Side-chain preferences of a minibinder against a Streptomyces DksA C4-type domain-containing protein

A surface that mixes aromatic and aliphatic side chains with charged ones poses a chemical problem: a binder must cover the nonpolar groups without stranding polar groups away from water or a partner. This site on a DksA C4-type domain-containing protein from Streptomyces is such a surface, and a 78-residue minibinder was modelled against it. All structures and outcomes described here came from computational prediction rather than measurement, and real binding may differ.

Target sequence: MPSRSVPGVGRLPERLSVVRERMGGMELEQALHTARALVLADLVAGEVADAEIVSLVEDSVTHRRWWVEQWPEGAEFVAGLIAQDVQDALLERYGRWPLCPVCLHGGDPHALDVEPELGPDPYWVCPKTAVSVARVGSLGATGGG

Starting binder sequence: SKEALIQQAQDLILPFAEQTLRLYNLYKSVADAHKTSKATKQDVSDAYYDFMVSFKRAEKLTKIITADFEAKIKAIEQ

Predicted structure:
Amino acid sequence: MPSRSVPGVGRLPERLSVVRERMGGMELEQALHTARALVLADLVAGEVADAEIVSLVEDSVTHRRWWVEQWPEGAEFVAGLIAQDVQDALLERYGRWPLCPVCLHGGDPHALDVEPELGPDPYWVCPKTAVSVARVGSLGATGGG
Amino acid sequence: SKEALIQQAQDLILPFAEQTLRLYNLYKSVADAHKTSKATKQDVSDAYYDFMVSFKRAEKLTKIITADFEAKIKAIEQ
Repeated sequence: MPSRSVPGVGRLPERLSVVRERMGGMELEQALHTARALVLADLVAGEVADAEIVSLVEDSVTHRRWWVEQWPEGAEFVAGLIAQDVQDALLERYGRWPLCPVCLHGGDPHALDVEPELGPDPYWVCPKTAVSVARVGSLGATGGG
Repeated sequence: SKEALIQQAQDLILPFAEQTLRLYNLYKSVADAHKTSKATKQDVSDAYYDFMVSFKRAEKLTKIITADFEAKIKAIEQ
């Protein structure tokens, strides 16, 4: 016979300790804040950041906040996912971003890919040469400081 | 519950499927534009590539989420 707790009444304390131990809300928010900063830095580096495009970033962050709240195990994916969400949103409205600096002066401009597609520590990779160009968030040289 | 977990997994996956469908529709739109010389052959190829990247990501995500939620469902059925 399956033992079932009635949702919403008292069962939360006993099972909630497991859920709470998975991830704190602060850790999830930190992952989202980090991902936001990384993607914004790359948009600034490409000189494409403006109010409308920043709004696309915030839309993606809002969606991914809901997403990691439902599945905290996905928190390690959010930087790559937000980068890709923004890529797709820009493609639908403006064009390809970020343009591959390795192939920029070739006859065929193309966007970089996020690799791994789902995983921690994503990189921008040239799909034609397989060259890793930079970590997500590091497209801009900021050493002039 | 088992039903809630199934629904939760579906909700996590659905936006990826919707995103892939939007890129497929963009590709089809570009292919139509090519028929009237309003887009190049390269534009069609690029749009198809973008769709395929999204499709592969959705497929990988579906596998990961499905496996995780199957484990959660088994834990409940214990």

The binder met the target with two helices. Each trial made substitutions in the parent sequence, meaning the best binder up to that point, and was judged against it.

Trial 1 changed leucine 61 to methionine and isoleucine 65 to threonine in the second helix. Leu61 had rested against target Trp67 and Leu118, and Ile65 against target Trp71. Introducing the pair brought a large decline in predicted binding. The variant could not be placed reliably. A more flexible side chain and a more polar one may have suited this nonpolar patch poorly, but their effects were not separated.

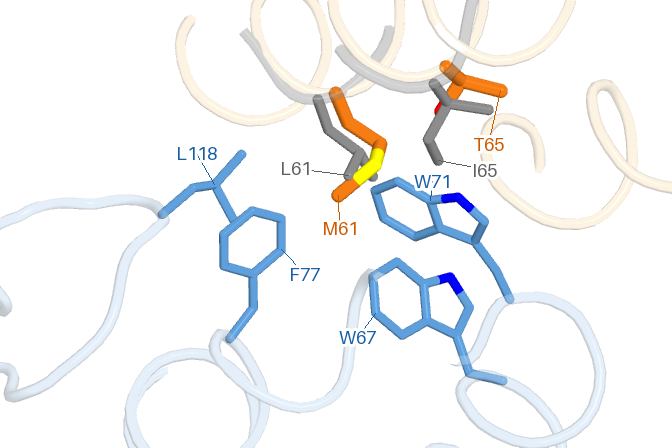
Leucine 61 to methionine and isoleucine 65 to threonine, overlaid on the parent pose near target Trp67, Trp71, Phe77 and Leu118, with old side chains gray, new ones orange and target residues blue. Throughout, dashed lines are the polar contacts of just the one model drawn; a bond that most other predictions lack is treated as absent in the text.

Trial 2 changed lysine 60 to methionine and isoleucine 64 to valine, also in the second helix. Lys60 had grazed target Leu118, while Ile64 lay against target Trp71 and Phe77. Introduced into the binder, these substitutions compromised the predicted affinity. Met60 reached target Glu117, and Val64 kept Trp71 but lost Phe77. Reduced aromatic coverage or the missing positive charge may have outweighed contacts gained elsewhere with target Asp88 and Arg96.

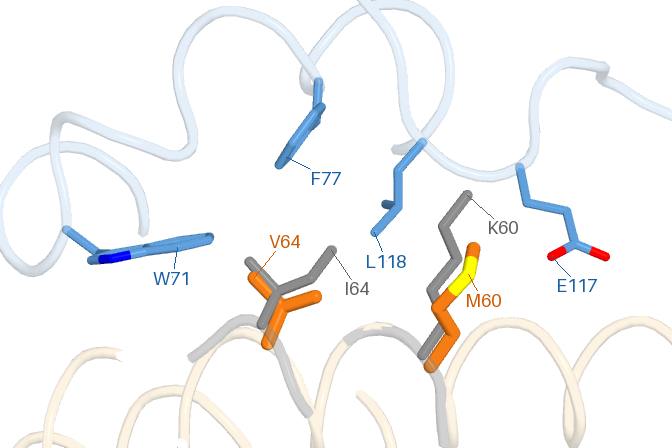
Lysine 60 to methionine and isoleucine 64 to valine, with target Trp71, Phe77, Glu117 and Leu118.

Trial 3 changed only leucine 61 to isoleucine, at the position touching target Trp67 and Leu118. Against the parent sequence, modelled binding was far stronger, and the substitution was carried forward. Ile61 kept both partners and added target Trp71 and Phe77. Because the two residues are isomers, the gain probably came from shape, with branching nearer the backbone fitting the aromatic cluster more closely.

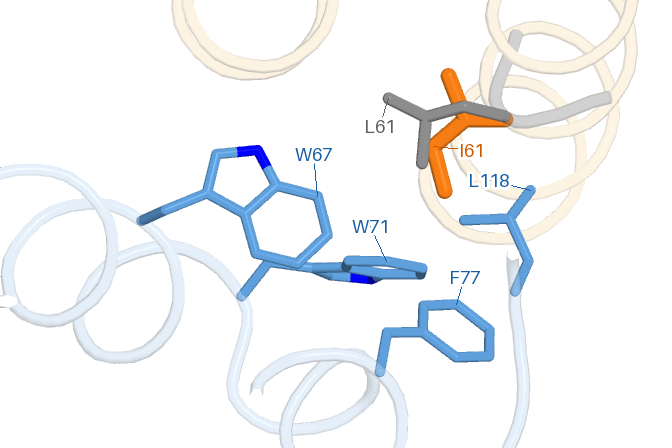
Leucine 61 to isoleucine, with target Trp67, Trp71, Phe77 and Leu118.

Trial 4 combined glutamine 19 to histidine in the first helix with alanine 47 to aspartate in the second. Gln19 had hydrogen-bonded to target Asp88, and Ala47 had brushed target Arg96. The result was no appreciable shift in predicted binding, and neither was kept. His19 scarcely reached Asp88, and Asp47 had no stable partner. Binder Arg57 lost its salt bridge to Asp88, and packing on target His63 and Leu91 also diminished, suggesting some tolerance in these contacts.

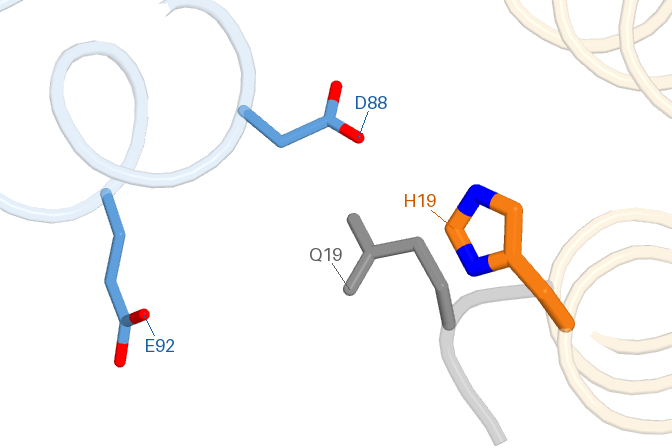
Glutamine 19 to histidine, with target Asp88 and Glu92.

Trial 5 changed lysine 60 to tyrosine. In the current parent sequence, Lys60 formed a salt bridge with target Glu117 and lay against Leu118. With tyrosine in place, the expected affinity was reduced. The ring retained Leu118 but could not replace the ion pair. Both this result and trial 2 were consistent with a preference for positive charge beside this acidic loop.

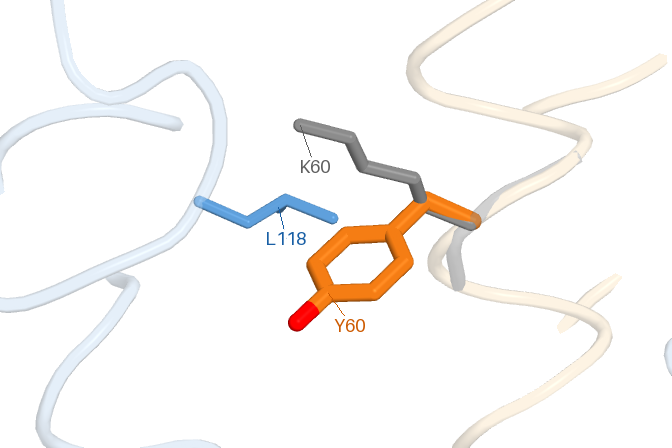
Lysine 60 to tyrosine near target Leu118, with the parent binder overlaid on the new pose.

Trial 6 paired leucine 26 to valine in the first helix with aspartate 68 to valine in the second. Leu26 had touched target Leu91, while Asp68 had hydrogen-bonded to target Trp71 near the like charge of Glu73. Relative to the parent sequence, predicted binding was far weaker. No dependable binding arrangement emerged. Losing the hydrogen bond or shortening residue 26 may have cost more than any relief of repulsion, and valine also tends to disfavor helices.

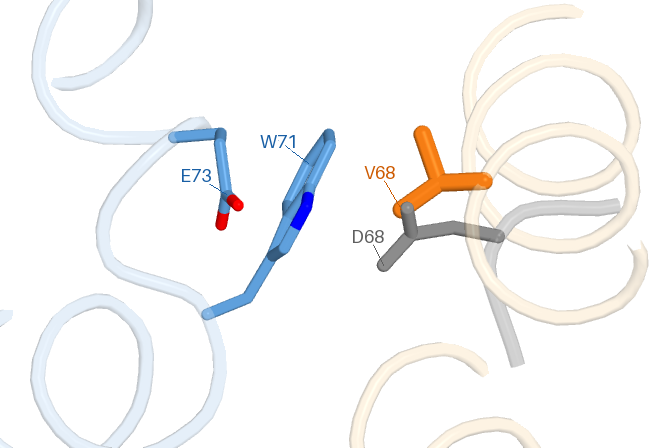
Aspartate 68 to valine, with target Trp71 and Glu73.

Trial 7 changed arginine 57 to threonine midway along the second helix. Arg57 had hydrogen-bonded to target Gln84, paired with Asp88 and lain against Glu117 and Leu118. This substitution produced a steep decline in computed binding. The binder adopted a different pose, in which Thr57 made no lasting target contact. Threonine was probably too short to span the target's helix and loop as arginine had.

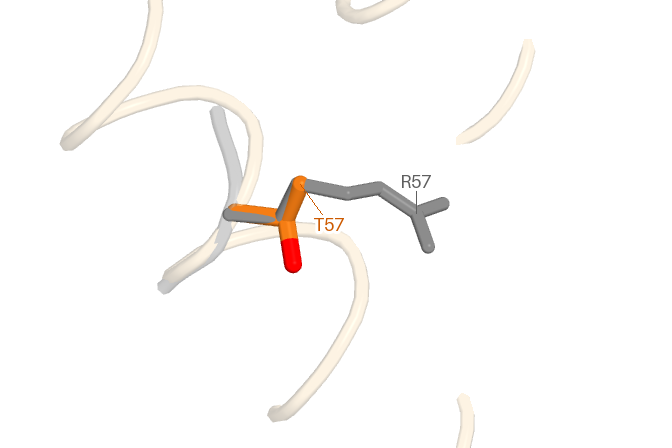
Arginine 57 to threonine, with the parent binder overlaid on the new pose and no target residue near enough to draw.

Trial 8 changed proline 15 to histidine, where the first helix met target His63. Once introduced, it left the predicted affinity essentially conserved, and it was not retained. His15 hydrogen-bonded to His63, while binder Gln19 switched from target Asp88 to Asp85. The added bond may have offered little advantage over hydrogen bonding to water.

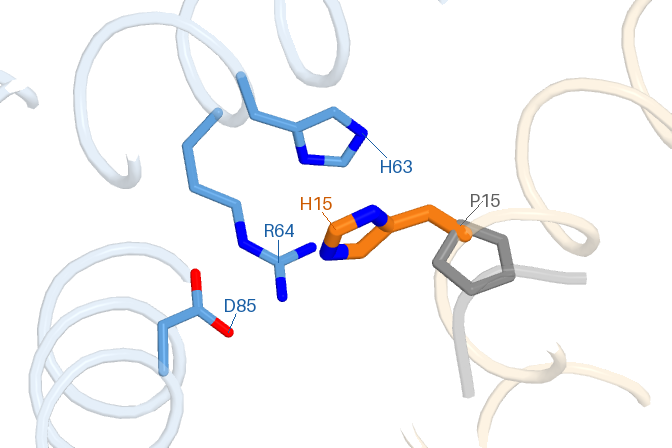
Proline 15 to histidine, with target His63, Arg64 and Asp85.

Trial 9 changed arginine 57 to leucine, again replacing the side chain that engaged target Gln84, Asp88, Glu117 and Leu118. Compared with the parent sequence, modelled binding was much weaker. The binder's placement was too uncertain to assign contacts. Leucine favors helices and offers nonpolar surface, so the outcome suggested a need for arginine's reach, charge or hydrogen bonding.

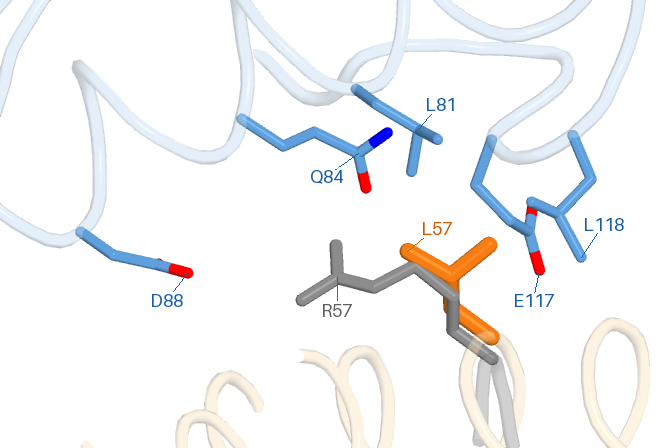
Arginine 57 to leucine, overlaid on the parent pose near target Leu81, Gln84, Asp88, Glu117 and Leu118.

Trial 10 combined tyrosine 49 to lysine with arginine 57 to phenylalanine. Tyr49, in the second helix, had hydrogen-bonded to target Asp113, and Arg57 had bridged target Gln84, Asp88 and the nearby loop. Introducing both led to a large drop in expected binding. No reliable complex was obtained. Removing arginine could have sufficed, given the single substitutions there, so the effect of Lys49 remained unknown.

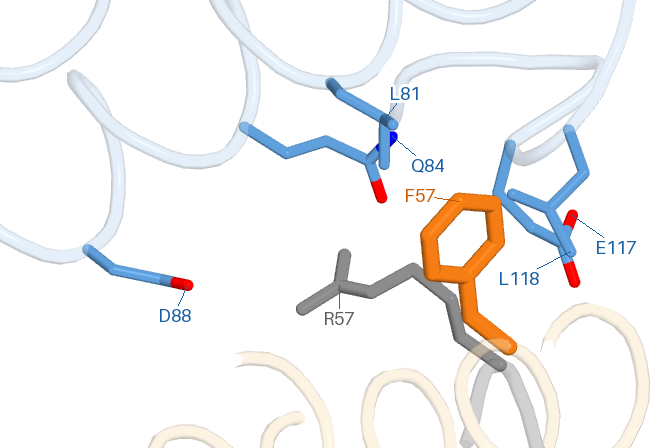
Arginine 57 to phenylalanine, overlaid on the parent pose near target Leu81, Gln84, Asp88, Glu117 and Leu118.

Trial 11 changed leucine 26 to phenylalanine and tyrosine 49 to histidine, at positions contacting target Leu91 and Asp113, respectively. Placed in the binder, the pair improved the predicted affinity, and both were carried forward. Phe26 still met Leu91 and His49 preserved the hydrogen bond to Asp113, while binder Asp68 lost its packing against target Trp71. These contacts did not explain the gain, and neither substitution could be credited alone.

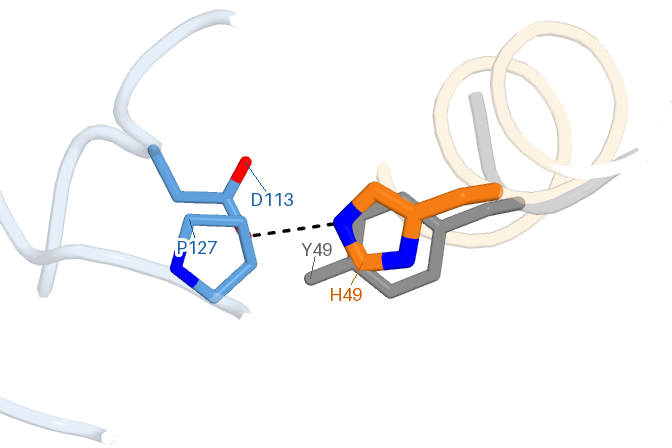
Tyrosine 49 to histidine, with target Asp113 and Pro127.

Trial 12 changed lysine 72 to aspartate near the end of the second helix, where Lys72 had formed a salt bridge with target Glu73. Against the parent sequence, computed binding was far weaker. The variant had no well-defined position on the target. Reversing the charge probably replaced attraction with repulsion, especially with binder Asp68 already close to Glu73.

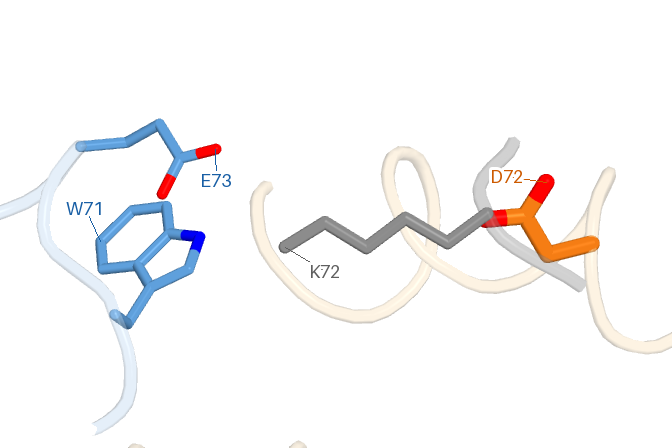
Lysine 72 to aspartate, overlaid on the parent pose near target Trp71 and Glu73.

Trial 13 changed leucine 23 to phenylalanine, at a first-helix position resting on target Asp88. The substitution brought no clear shift in predicted binding and was not kept. Phe23 touched both Asp88 and Leu91 of the target, but binder Gln19 lost the former and binder Phe26 the latter. The larger ring apparently took over surface that its neighbors had already covered.

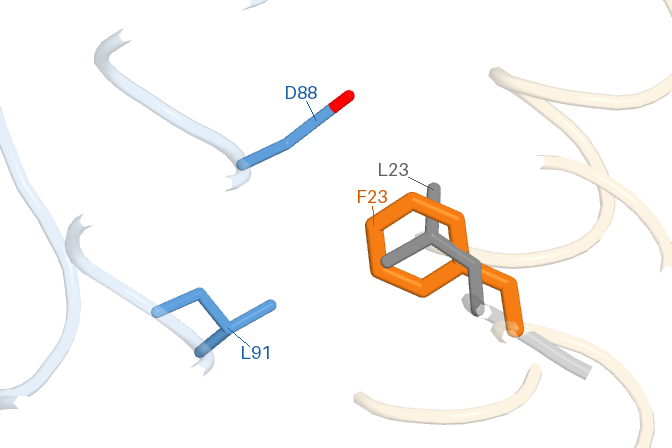
Leucine 23 to phenylalanine, with target Asp88 and Leu91.

Trial 14 paired phenylalanine 16 to methionine in the first helix with glutamine 42 to tyrosine in the second. Phe16 had nestled against target Trp67 and Leu81, and Gln42 against target Asp108. Together, the substitutions gave a lower modelled affinity. Tyr42 still touched Asp108, whereas Met16 made no persistent target contact. Loss of the phenyl ring's packing was the likelier cause, although it was not tested alone.

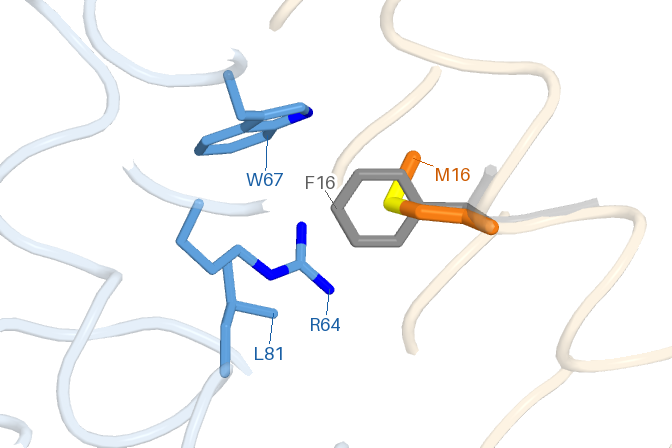
Phenylalanine 16 to methionine, with target Arg64, Trp67 and Leu81.

Trial 15 changed aspartate 46 to leucine and aspartate 50 to arginine, a turn apart on the second helix. Asp46 had touched target Arg96 close to the like-charged Asp108, and Asp50 had formed a salt bridge with Arg96. Relative to the parent sequence, predicted binding was stronger, and both were carried forward. Leu46 settled against target Leu91 and Arg96. Arg50 hydrogen-bonded to target Gln87, touched Leu91 and paired with Asp88, which binder Gln19 and Arg57 released. Binder Asp43 took over the salt bridge to Arg96. Better charge matching and added nonpolar contact plausibly accounted for the joint gain.

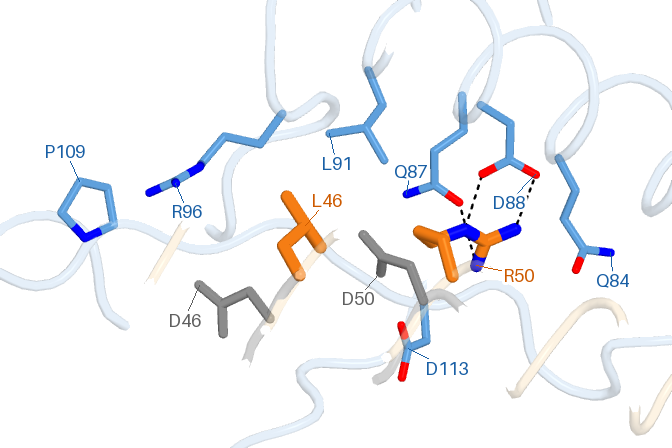
Aspartate 46 to leucine and aspartate 50 to arginine, with target residues including Gln87, Asp88, Leu91 and Arg96.

Trial 16 changed histidine 49 to tyrosine and arginine 50 to leucine. His49 had hydrogen-bonded to target Asp113, and Arg50 had engaged target Gln87, Asp88 and Leu91. Introducing them caused a large decline in expected binding. Tyr49 kept the bond to Asp113, but Leu50 retained only Leu91, which binder Leu46 no longer reached. Losing arginine's polar interactions was the probable cause, though the return to tyrosine may have contributed.

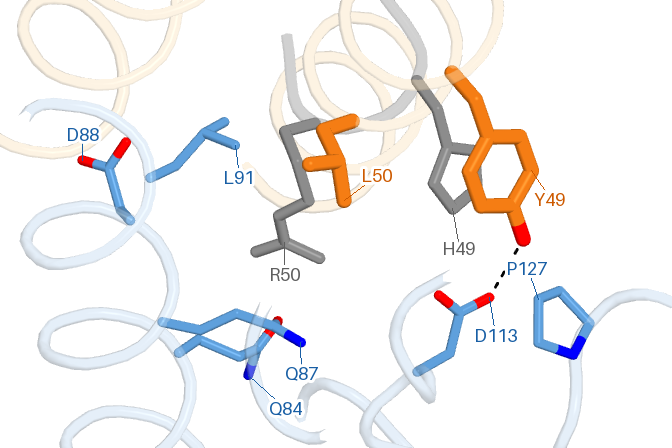
Histidine 49 to tyrosine and arginine 50 to leucine, with target residues including Gln87, Asp88, Leu91 and Asp113.

The best design overall came from trial 15 and was predicted to bind far better than the start, with a confidently modelled interface. It carried leucine 26 to phenylalanine, aspartate 46 to leucine, tyrosine 49 to histidine, aspartate 50 to arginine and leucine 61 to isoleucine.

Final binder sequence: SKEALIQQAQDLILPFAEQTLRLYNFYKSVADAHKTSKATKQDVSLAYHRFMVSFKRAEKITKIITADFEAKIKAIEQ

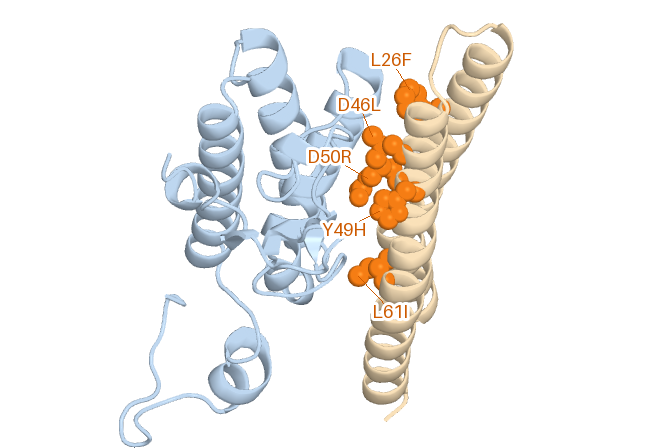
The whole final complex, with the target pale blue, the binder pale orange and side chains that differ from the start shown as orange spheres.

At the target's nonpolar patch of Trp67, Trp71, Phe77, Leu81 and Leu118, the predictions favored closely fitting hydrophobic side chains. Binder Ile61 gave the clearest evidence, while paired substitutions supported keeping Phe16, Ile64 and Ile65. Around target Leu91 and Asp113, the favored binder presented nonpolar Phe26 and Leu46 and a hydrogen-bonding His49, each assessed only in combination. Introducing rings at binder positions 15, 19 and 23 offered no predicted advantage.

Along the target's acidic and polar surface, the predictions favored long, positively charged binder residues: Arg57 at target Gln84 and the nearby loop, Arg50 at target Gln87 and Asp88, Lys60 at target Glu117, and Lys72 at target Glu73. They argued against replacing these with neutral residues, placing more negative charge beside Glu73, or thinning the packing against the target's aromatic rings.